Side-chain replacements in a minibinder against a UBA domain-containing protein

The starting design is a 76-residue minibinder that rests its second and third helices against a UBA domain-containing protein from Actinomycetota.

Target: MEELELMEDVTTVEIERDERAKVESWRLHVLIEAGYPLPLAERIAQSGADLHEAVTLVVNYSCRPELAAEILL

Starting design: NEEEEEEEEDEEEIRKEARKIYLELLSKASSSSSKEEISKIFMEKADYIYEKYGGESKYMKILLREAWKIFKKIIN

Structure prediction before any mutation:
């Protein structure tokens, strides 16, 4: 009983880490496609910044990626 | 902590100044301009601030973030 609950807890933590990594990887790909240099894209992908705002700034408003990062981070 | 409190007061004053400047600029733009032209004015002002203070300036960040919040309200 307790050992099964412990195994489930460990498995749940691993699943949550895997899903977070997938979300961050997807955010990173979207930012790269929008035109962000890799270092800035990584910082934004790992942050809590709104992905839609990040894309809108660079794509719709022609904002420099460096400036967009200053606004969002 | 006196230094921490002093920094917060400076930050708030900078925010007030930023709001005043950007509201005046965006208000003039929105009264006679398309969304595209308003966004161009915002980006030109933002780029000017970024180049003037360069990088991680506390003043620059506060101005840019406040201006972005105001711009979003005007466009939406």
């Amino acid at each position: 009983m307790e050992e099964l609950e412990l195994m489930e807890d460990v498995t749940t933590v691993e699943i949550e880490r895997d899903e977070r990594a997938k979300v961050e990887s997807w955010r990173l790909h979207v930012l790269i496609e929008a035109g962000y240099p890799l270092p800035l894209a990584e910082r934004i992908a790992q942050s809590g910044a709104d992905l839609h705002e990040a894309v809108t700034l660079v794509v719709n408003y022609s904002c420099r990626p460096e400036l967009a990062a200053e606004i969002l981070l | 902590n006196e230094e921490e409190e002093e920094e917060e007061e400076d930050e708030e004053e900078i925010r007030k100044e930023a709001r005043k400047i950007y509201l005046e600029l965006l208000s003039k733009a929105s009264s006679s301009s398309s969304k595209e032209e308003i966004s161009k004015i915002f980006m030109e002002k933002a780029d000017y601030i970024y180049e003037k203070y360069g990088g991680e300036s506390k003043y620059m960040k506060i101005l840019l973030r406040e201006a972005w919040k105001i711009f979003k309200k005007i466009i939406n």

From helix 2, the binder's Ser39, Met43, Ala46 and Tyr50 lie along the target's Tyr61 to Glu70 stretch, while Asp47 and Glu51 form salt bridges with target Arg64. From helix 3, Trp68 sits against target Glu53, Leu57, Tyr61 and Ile71, and Lys61 and Arg65 hydrogen-bond to the backbone of the target's terminal Leu73. All structures and effects on binding are computational calls, drawn from how a predictive model judges the interface, and none is measured. Each step changes binder residues in the running best, initially the starting design.

Step 1. With arginine in place of Lys61 and aspartate in place of Arg65, predicted binding is much weaker. Both original side chains bond to the backbone of target Leu73, and the variant has no reliable placement. A short, acidic aspartate probably suits those backbone oxygens poorly, though the replacements are not tested apart.

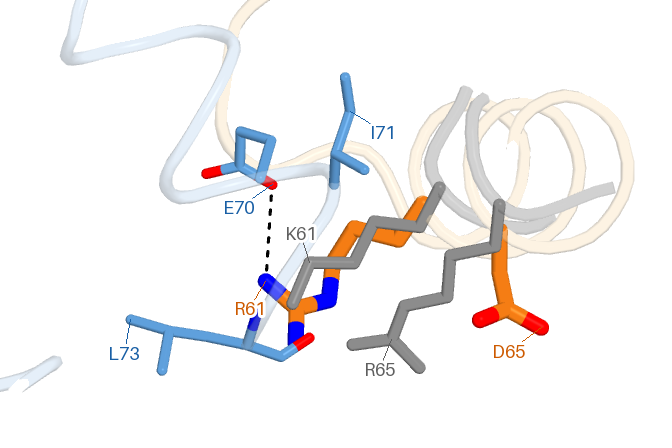
Aspartate in place of Arg65 and arginine in place of Lys61 near target Glu70, Ile71 and Leu73, with old side chains gray, new ones orange and target residues blue. In every panel, a dashed line is a polar contact in that particular model; the discussion ignores those that don't recur across predictions.

Step 2. Tryptophan in place of Asp47 and tyrosine in place of Arg65 weaken predicted binding sharply. The model cannot settle on a pose. Two bulky rings supplant the charged groups that hold target Arg64 and Leu73, and either could be responsible.

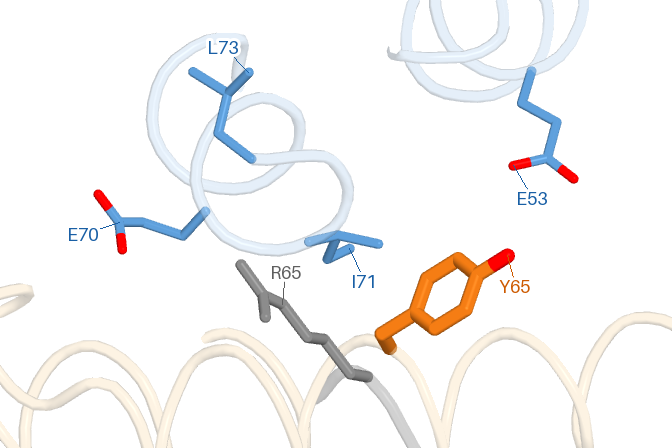
Tyrosine in place of Arg65, with target Glu53, Glu70, Ile71 and Leu73.

Step 3. Glutamate in place of Asp47 and arginine in place of Ser57 give stronger predicted binding, and this becomes the running best. The longer Glu47 keeps the salt bridge to target Arg64 and also touches Leu67. Arg57 pairs with target Glu70, where serine had no steady contact. Binder Glu51 loses its bridge, but Glu56 no longer crowds the like-charged Glu70, and binder Leu64 gains contact with target Glu70 and Ile71. Better charge matching plausibly contributes.

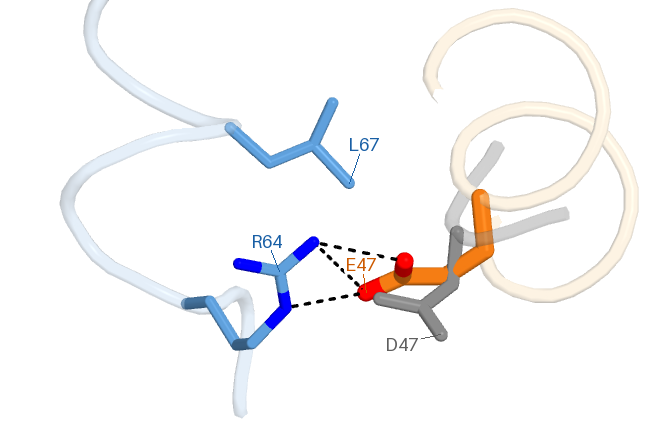
Glutamate in place of Asp47, beside target Arg64 and Leu67.

Step 4. Isoleucine in place of Phe42 and serine in place of Ala46 leave predicted binding far weaker. Position 42 loses its faint contact with target Leu57 and Ile71, and the polar Ser46 only grazes Leu67, which alanine sat against. Binder Leu64 and Trp68 also lose contacts, suggesting that the nonpolar center loosens.

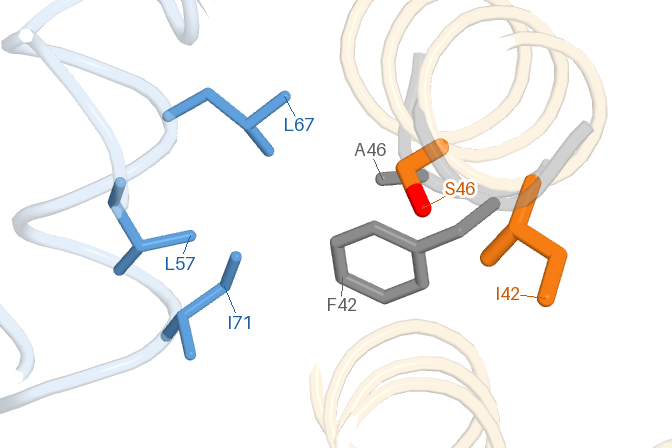
Serine in place of Ala46 and isoleucine in place of Phe42, with target Leu57, Leu67 and Ile71.

Step 5. For lysine in place of Arg65 and alanine in place of Lys72, predicted binding is weaker. Lys65 keeps the backbone bond to target Leu73 and adds one to Ile71. Ala72 gives up both the packing and the salt bridge with target Glu53, the likelier cost.

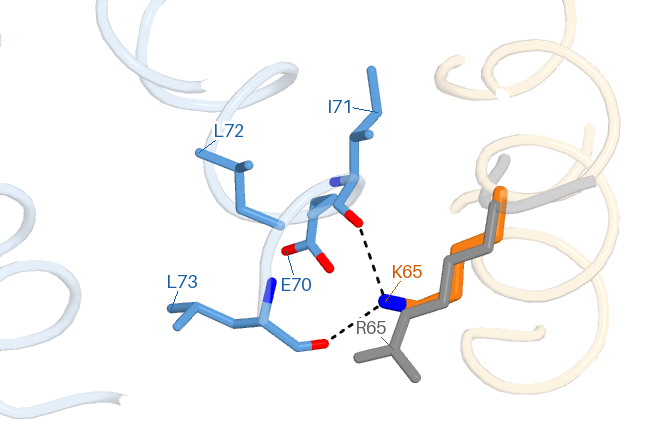
Lysine in place of Arg65, with target Glu70, Ile71, Leu72 and Leu73.

Step 6. Leucine in place of Ala46 and histidine in place of Glu47 bring a large drop in predicted binding. Despite its size, Leu46 only brushes target Leu67 and Ile71. His47 trades the salt bridge for packing and a backbone hydrogen bond around target Arg64. Binder Arg57 and Met60 lose target Glu70, so the added bulk may shift the helices.

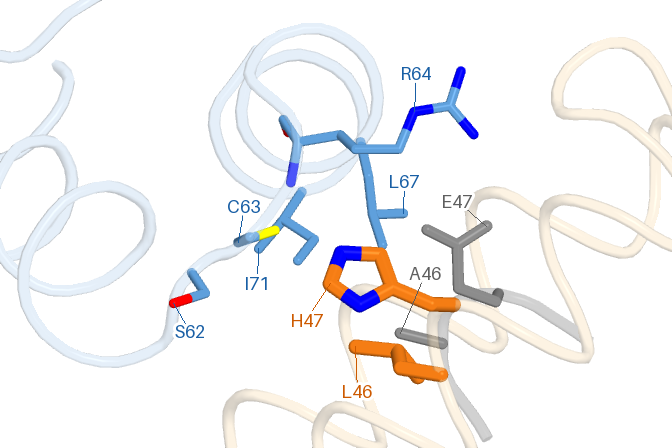
Histidine in place of Glu47 and leucine in place of Ala46, with target Cys63, Arg64, Leu67 and Ile71.

Step 7. With leucine in place of Phe42 and glutamate in place of Arg65, predicted binding falls steeply. No dependable pose emerges. Glutamate cannot donate arginine's hydrogen bond to target Leu73 and may be repelled by the chain's acidic end, although losing the phenylalanine could also matter.

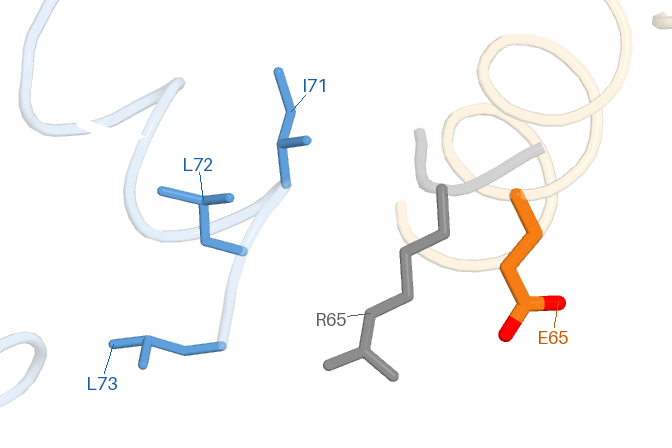
Glutamate in place of Arg65, laid onto the earlier design's pose, with target Ile71, Leu72 and Leu73.

Step 8. Lysine in place of Glu47 and asparagine in place of Leu64 make predicted binding much weaker. The placement is uncertain, so the explanation rests on the old contacts. Lysine would bring a like charge to target Arg64, and asparagine a polar group to the spot where leucine nestles against target Leu67, Glu70 and Ile71.

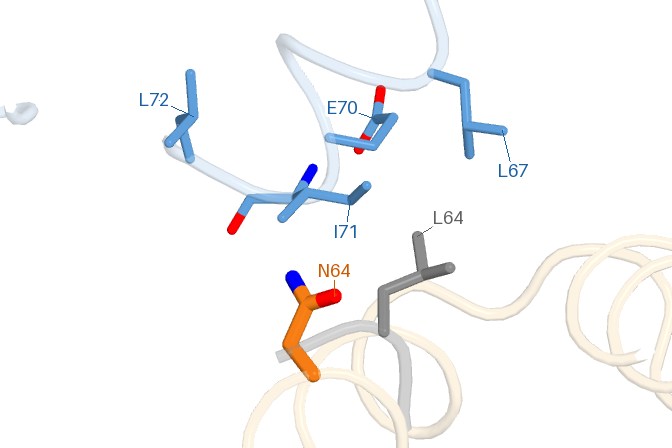
Asparagine in place of Leu64, laid onto the earlier design's pose, with target Leu67, Glu70, Ile71 and Leu72.

Step 9. Isoleucine in place of Lys61 and arginine in place of Lys72 also yield far weaker predicted binding. Again there is no trustworthy pose. Isoleucine can supply neither lysine's salt bridge to target Glu70 nor its bond to Leu73. That seems more disruptive than arginine at 72, which retains the charge that pairs with target Glu53.

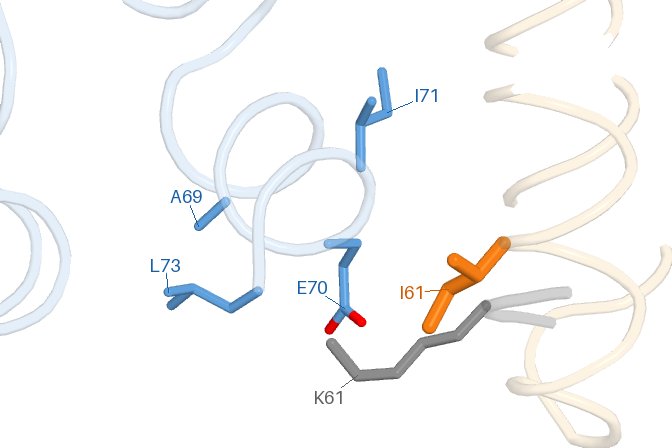
Isoleucine in place of Lys61, with target Ala69, Glu70, Ile71 and Leu73.

Step 10. With arginine in place of Ile62 and lysine in place of Arg65, predicted binding is stronger, and both enter the running best. Position 62 has no lasting target contact before or after. Lys65 bonds to the backbone of target Ile71, Leu72 and Leu73, where arginine reached only Leu73. This may explain the gain and points to Ala72 as the liability in step 5, but an indirect effect of Arg62 remains possible.

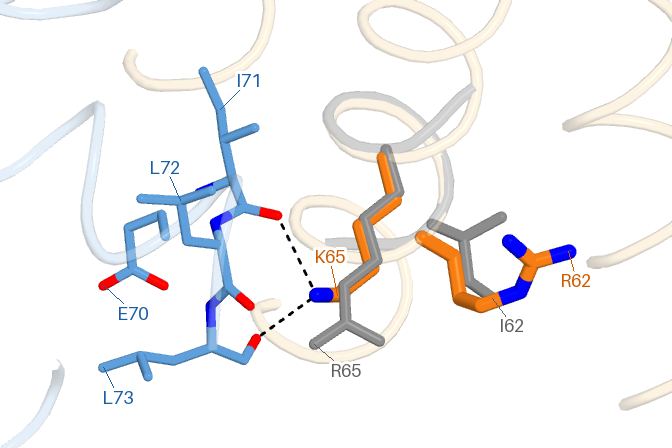
Lysine in place of Arg65 and arginine in place of Ile62, with target Glu70, Ile71, Leu72 and Leu73.

Step 11. Alanine in place of Ser39 and isoleucine in place of Leu63 weaken predicted binding. Ala39 lies against target Tyr61 as serine does, position 63 stays off the target, and binder Phe42 gains contact with target Ile71. These contacts do not explain the loss.

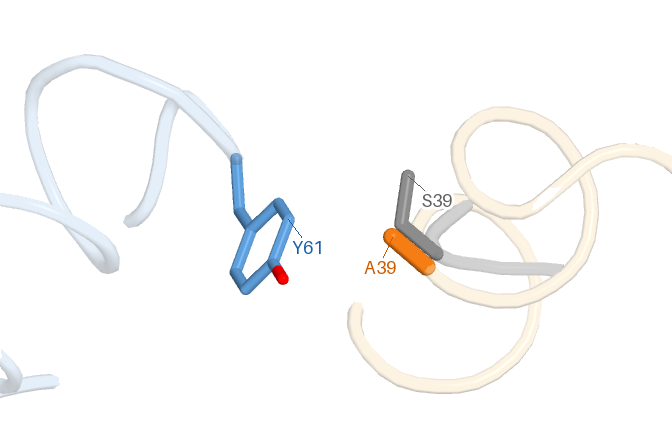
Alanine in place of Ser39, beside target Tyr61.

Step 12. Leucine in place of Glu6 and glutamate in place of Lys35 strengthen predicted binding, giving a new running best. Position 6, in a loop, stays clear of the target. Unlike lysine, Glu35 lies against target Tyr61 and hydrogen-bonds to it, as suits a carboxylate near a tyrosine hydroxyl. Binder Tyr50 also picks up target Arg64. Glu35 is the more probable contributor.

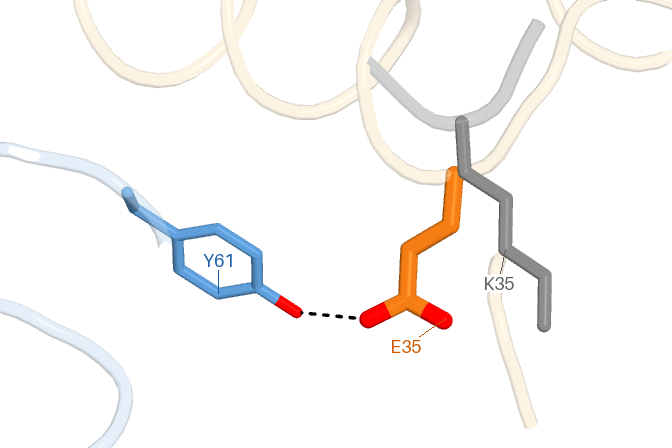
Glutamate in place of Lys35, beside target Tyr61.

Step 13. With valine in place of Glu9 and lysine in place of Ala29, predicted binding is about the same, and neither is kept. Both positions lie in helix 1 and hold no steady target contact in either form.

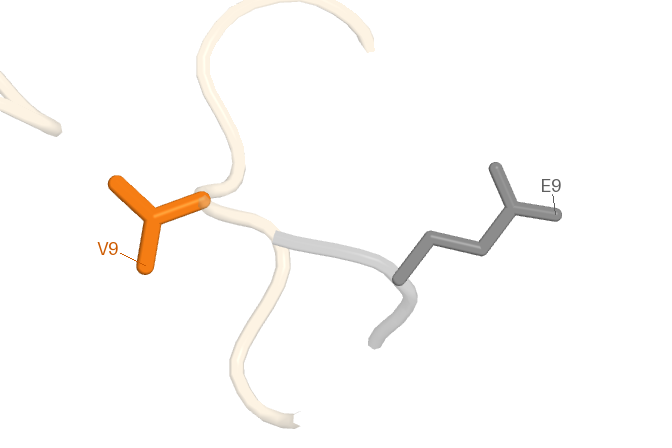
Valine in place of Glu9, with the old binder laid onto the new pose and no target residue close enough to draw.

Step 14. Threonine in place of Glu47 and phenylalanine in place of Tyr50 leave predicted binding essentially unchanged, so the running best stands. Thr47 loses the salt bridge to target Arg64, but binder Glu51 takes it up, perhaps compensating. Phe50 keeps tyrosine's contacts with target Arg64, Leu67 and Glu70 and adds Glu66, suggesting that the ring matters more than the hydroxyl.

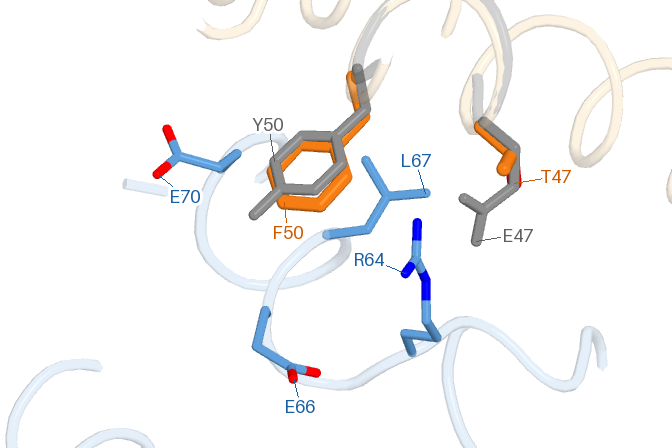
Phenylalanine in place of Tyr50 and threonine in place of Glu47, with target Arg64, Glu66, Leu67 and Glu70.

Step 15. For asparagine in place of Ser39 and arginine in place of Glu47, predicted binding comes out weaker. Arg47 cannot pair with the like-charged target Arg64 and only skims Leu67. Asn39 still touches target Tyr61, but binder Glu35 loses its hydrogen bond there. Either loss could contribute.

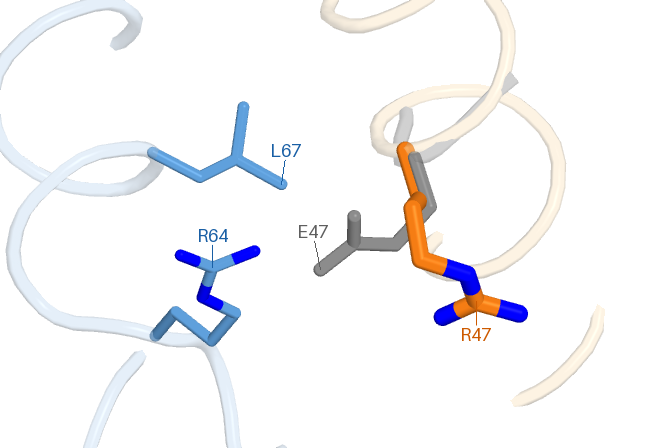
Arginine in place of Glu47, with target Arg64 and Leu67.

Step 16. Proline in place of Glu8 and isoleucine in place of Glu17 make no appreciable difference to predicted binding and are not retained. Neither helix 1 position engages the target before or after.

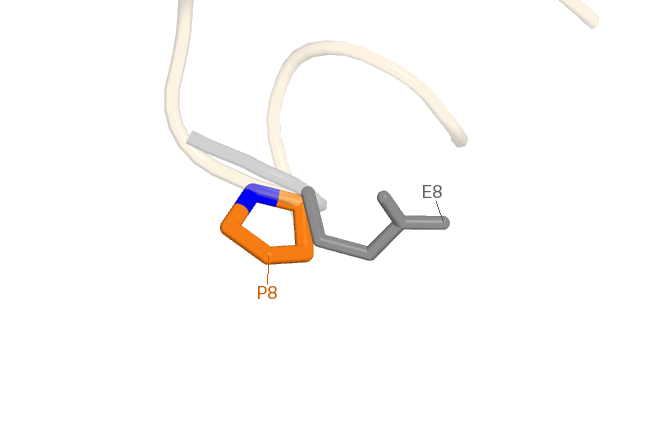
Proline in place of Glu8, with no target residue close enough to draw.

Step 17. With glutamine in place of Arg15 and glutamine in place of Glu36, predicted binding holds roughly level, and the running best stays. Position 15 remains off the target, Gln36 just brushes target Asn60, and binder Tyr50 loses target Arg64 at no evident net cost.

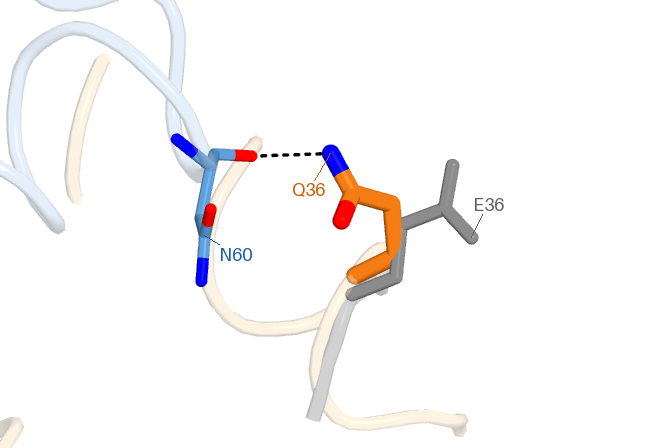
Glutamine in place of Glu36, near target Asn60.

Step 18. Arginine in place of Glu35 and histidine in place of Phe71 make predicted binding far weaker. Arg35 loses the hydrogen bond and packing with target Tyr61. His71 still meets that tyrosine, but with a smaller, more polar ring, and binder Tyr50 loses target Glu70. Disturbing two partners of Tyr61 together may account for the size of the drop.

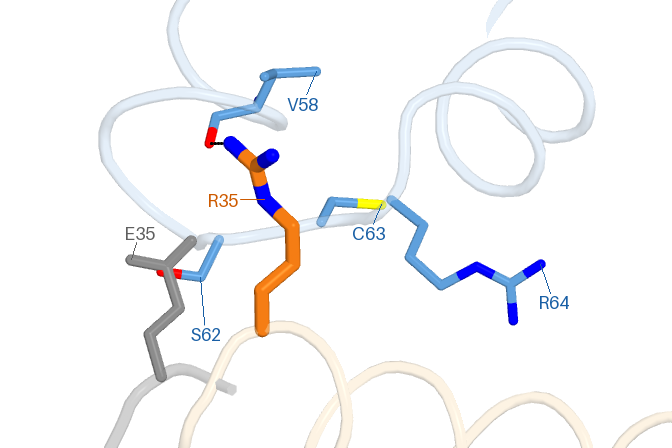
Arginine in place of Glu35, with the old binder laid onto the new pose and target Val58, Ser62, Cys63 and Arg64.

The overall best is the design from step 12, carrying Leu6, Glu35, Glu47, Arg57, Arg62 and Lys65. Its predicted binding is much stronger than that of the starting design, and its interface is modelled with confidence.

Final design: NEEEELEEEDEEEIRKEARKIYLELLSKASSSSSEEEISKIFMEKAEYIYEKYGGERKYMKRLLKEAWKIFKKIIN

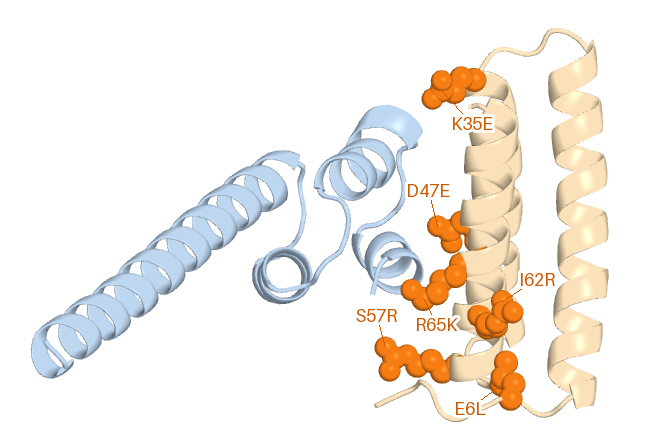
The whole final complex, with the target pale blue, the binder pale orange and side chains that differ from the start as orange spheres.

The predictions favor a nonpolar center in which binder Leu64 and Trp68 cover target Leu57, Leu67 and Ile71, with an aromatic ring at 50, Phe42 retained and a small alanine at 46. Target Tyr61 is best surrounded by binder Glu35, Ser39, Met43, Trp68 and Phe71. Around this center they favor complementary charge: an acid at 47 or 51 for target Arg64, Arg57 and Lys61 for target Glu70, Lys72 for target Glu53, and Lys65 for the backbone at the target's end.

They disfavor acidic or aromatic side chains at 65, positive charge at 47, polar residues at 64 or 71, and loss of the charge at 61 or 72. Because every replacement is made in a pair, these preferences are inferences. The helix 1 positions tried appear to matter little to predicted binding.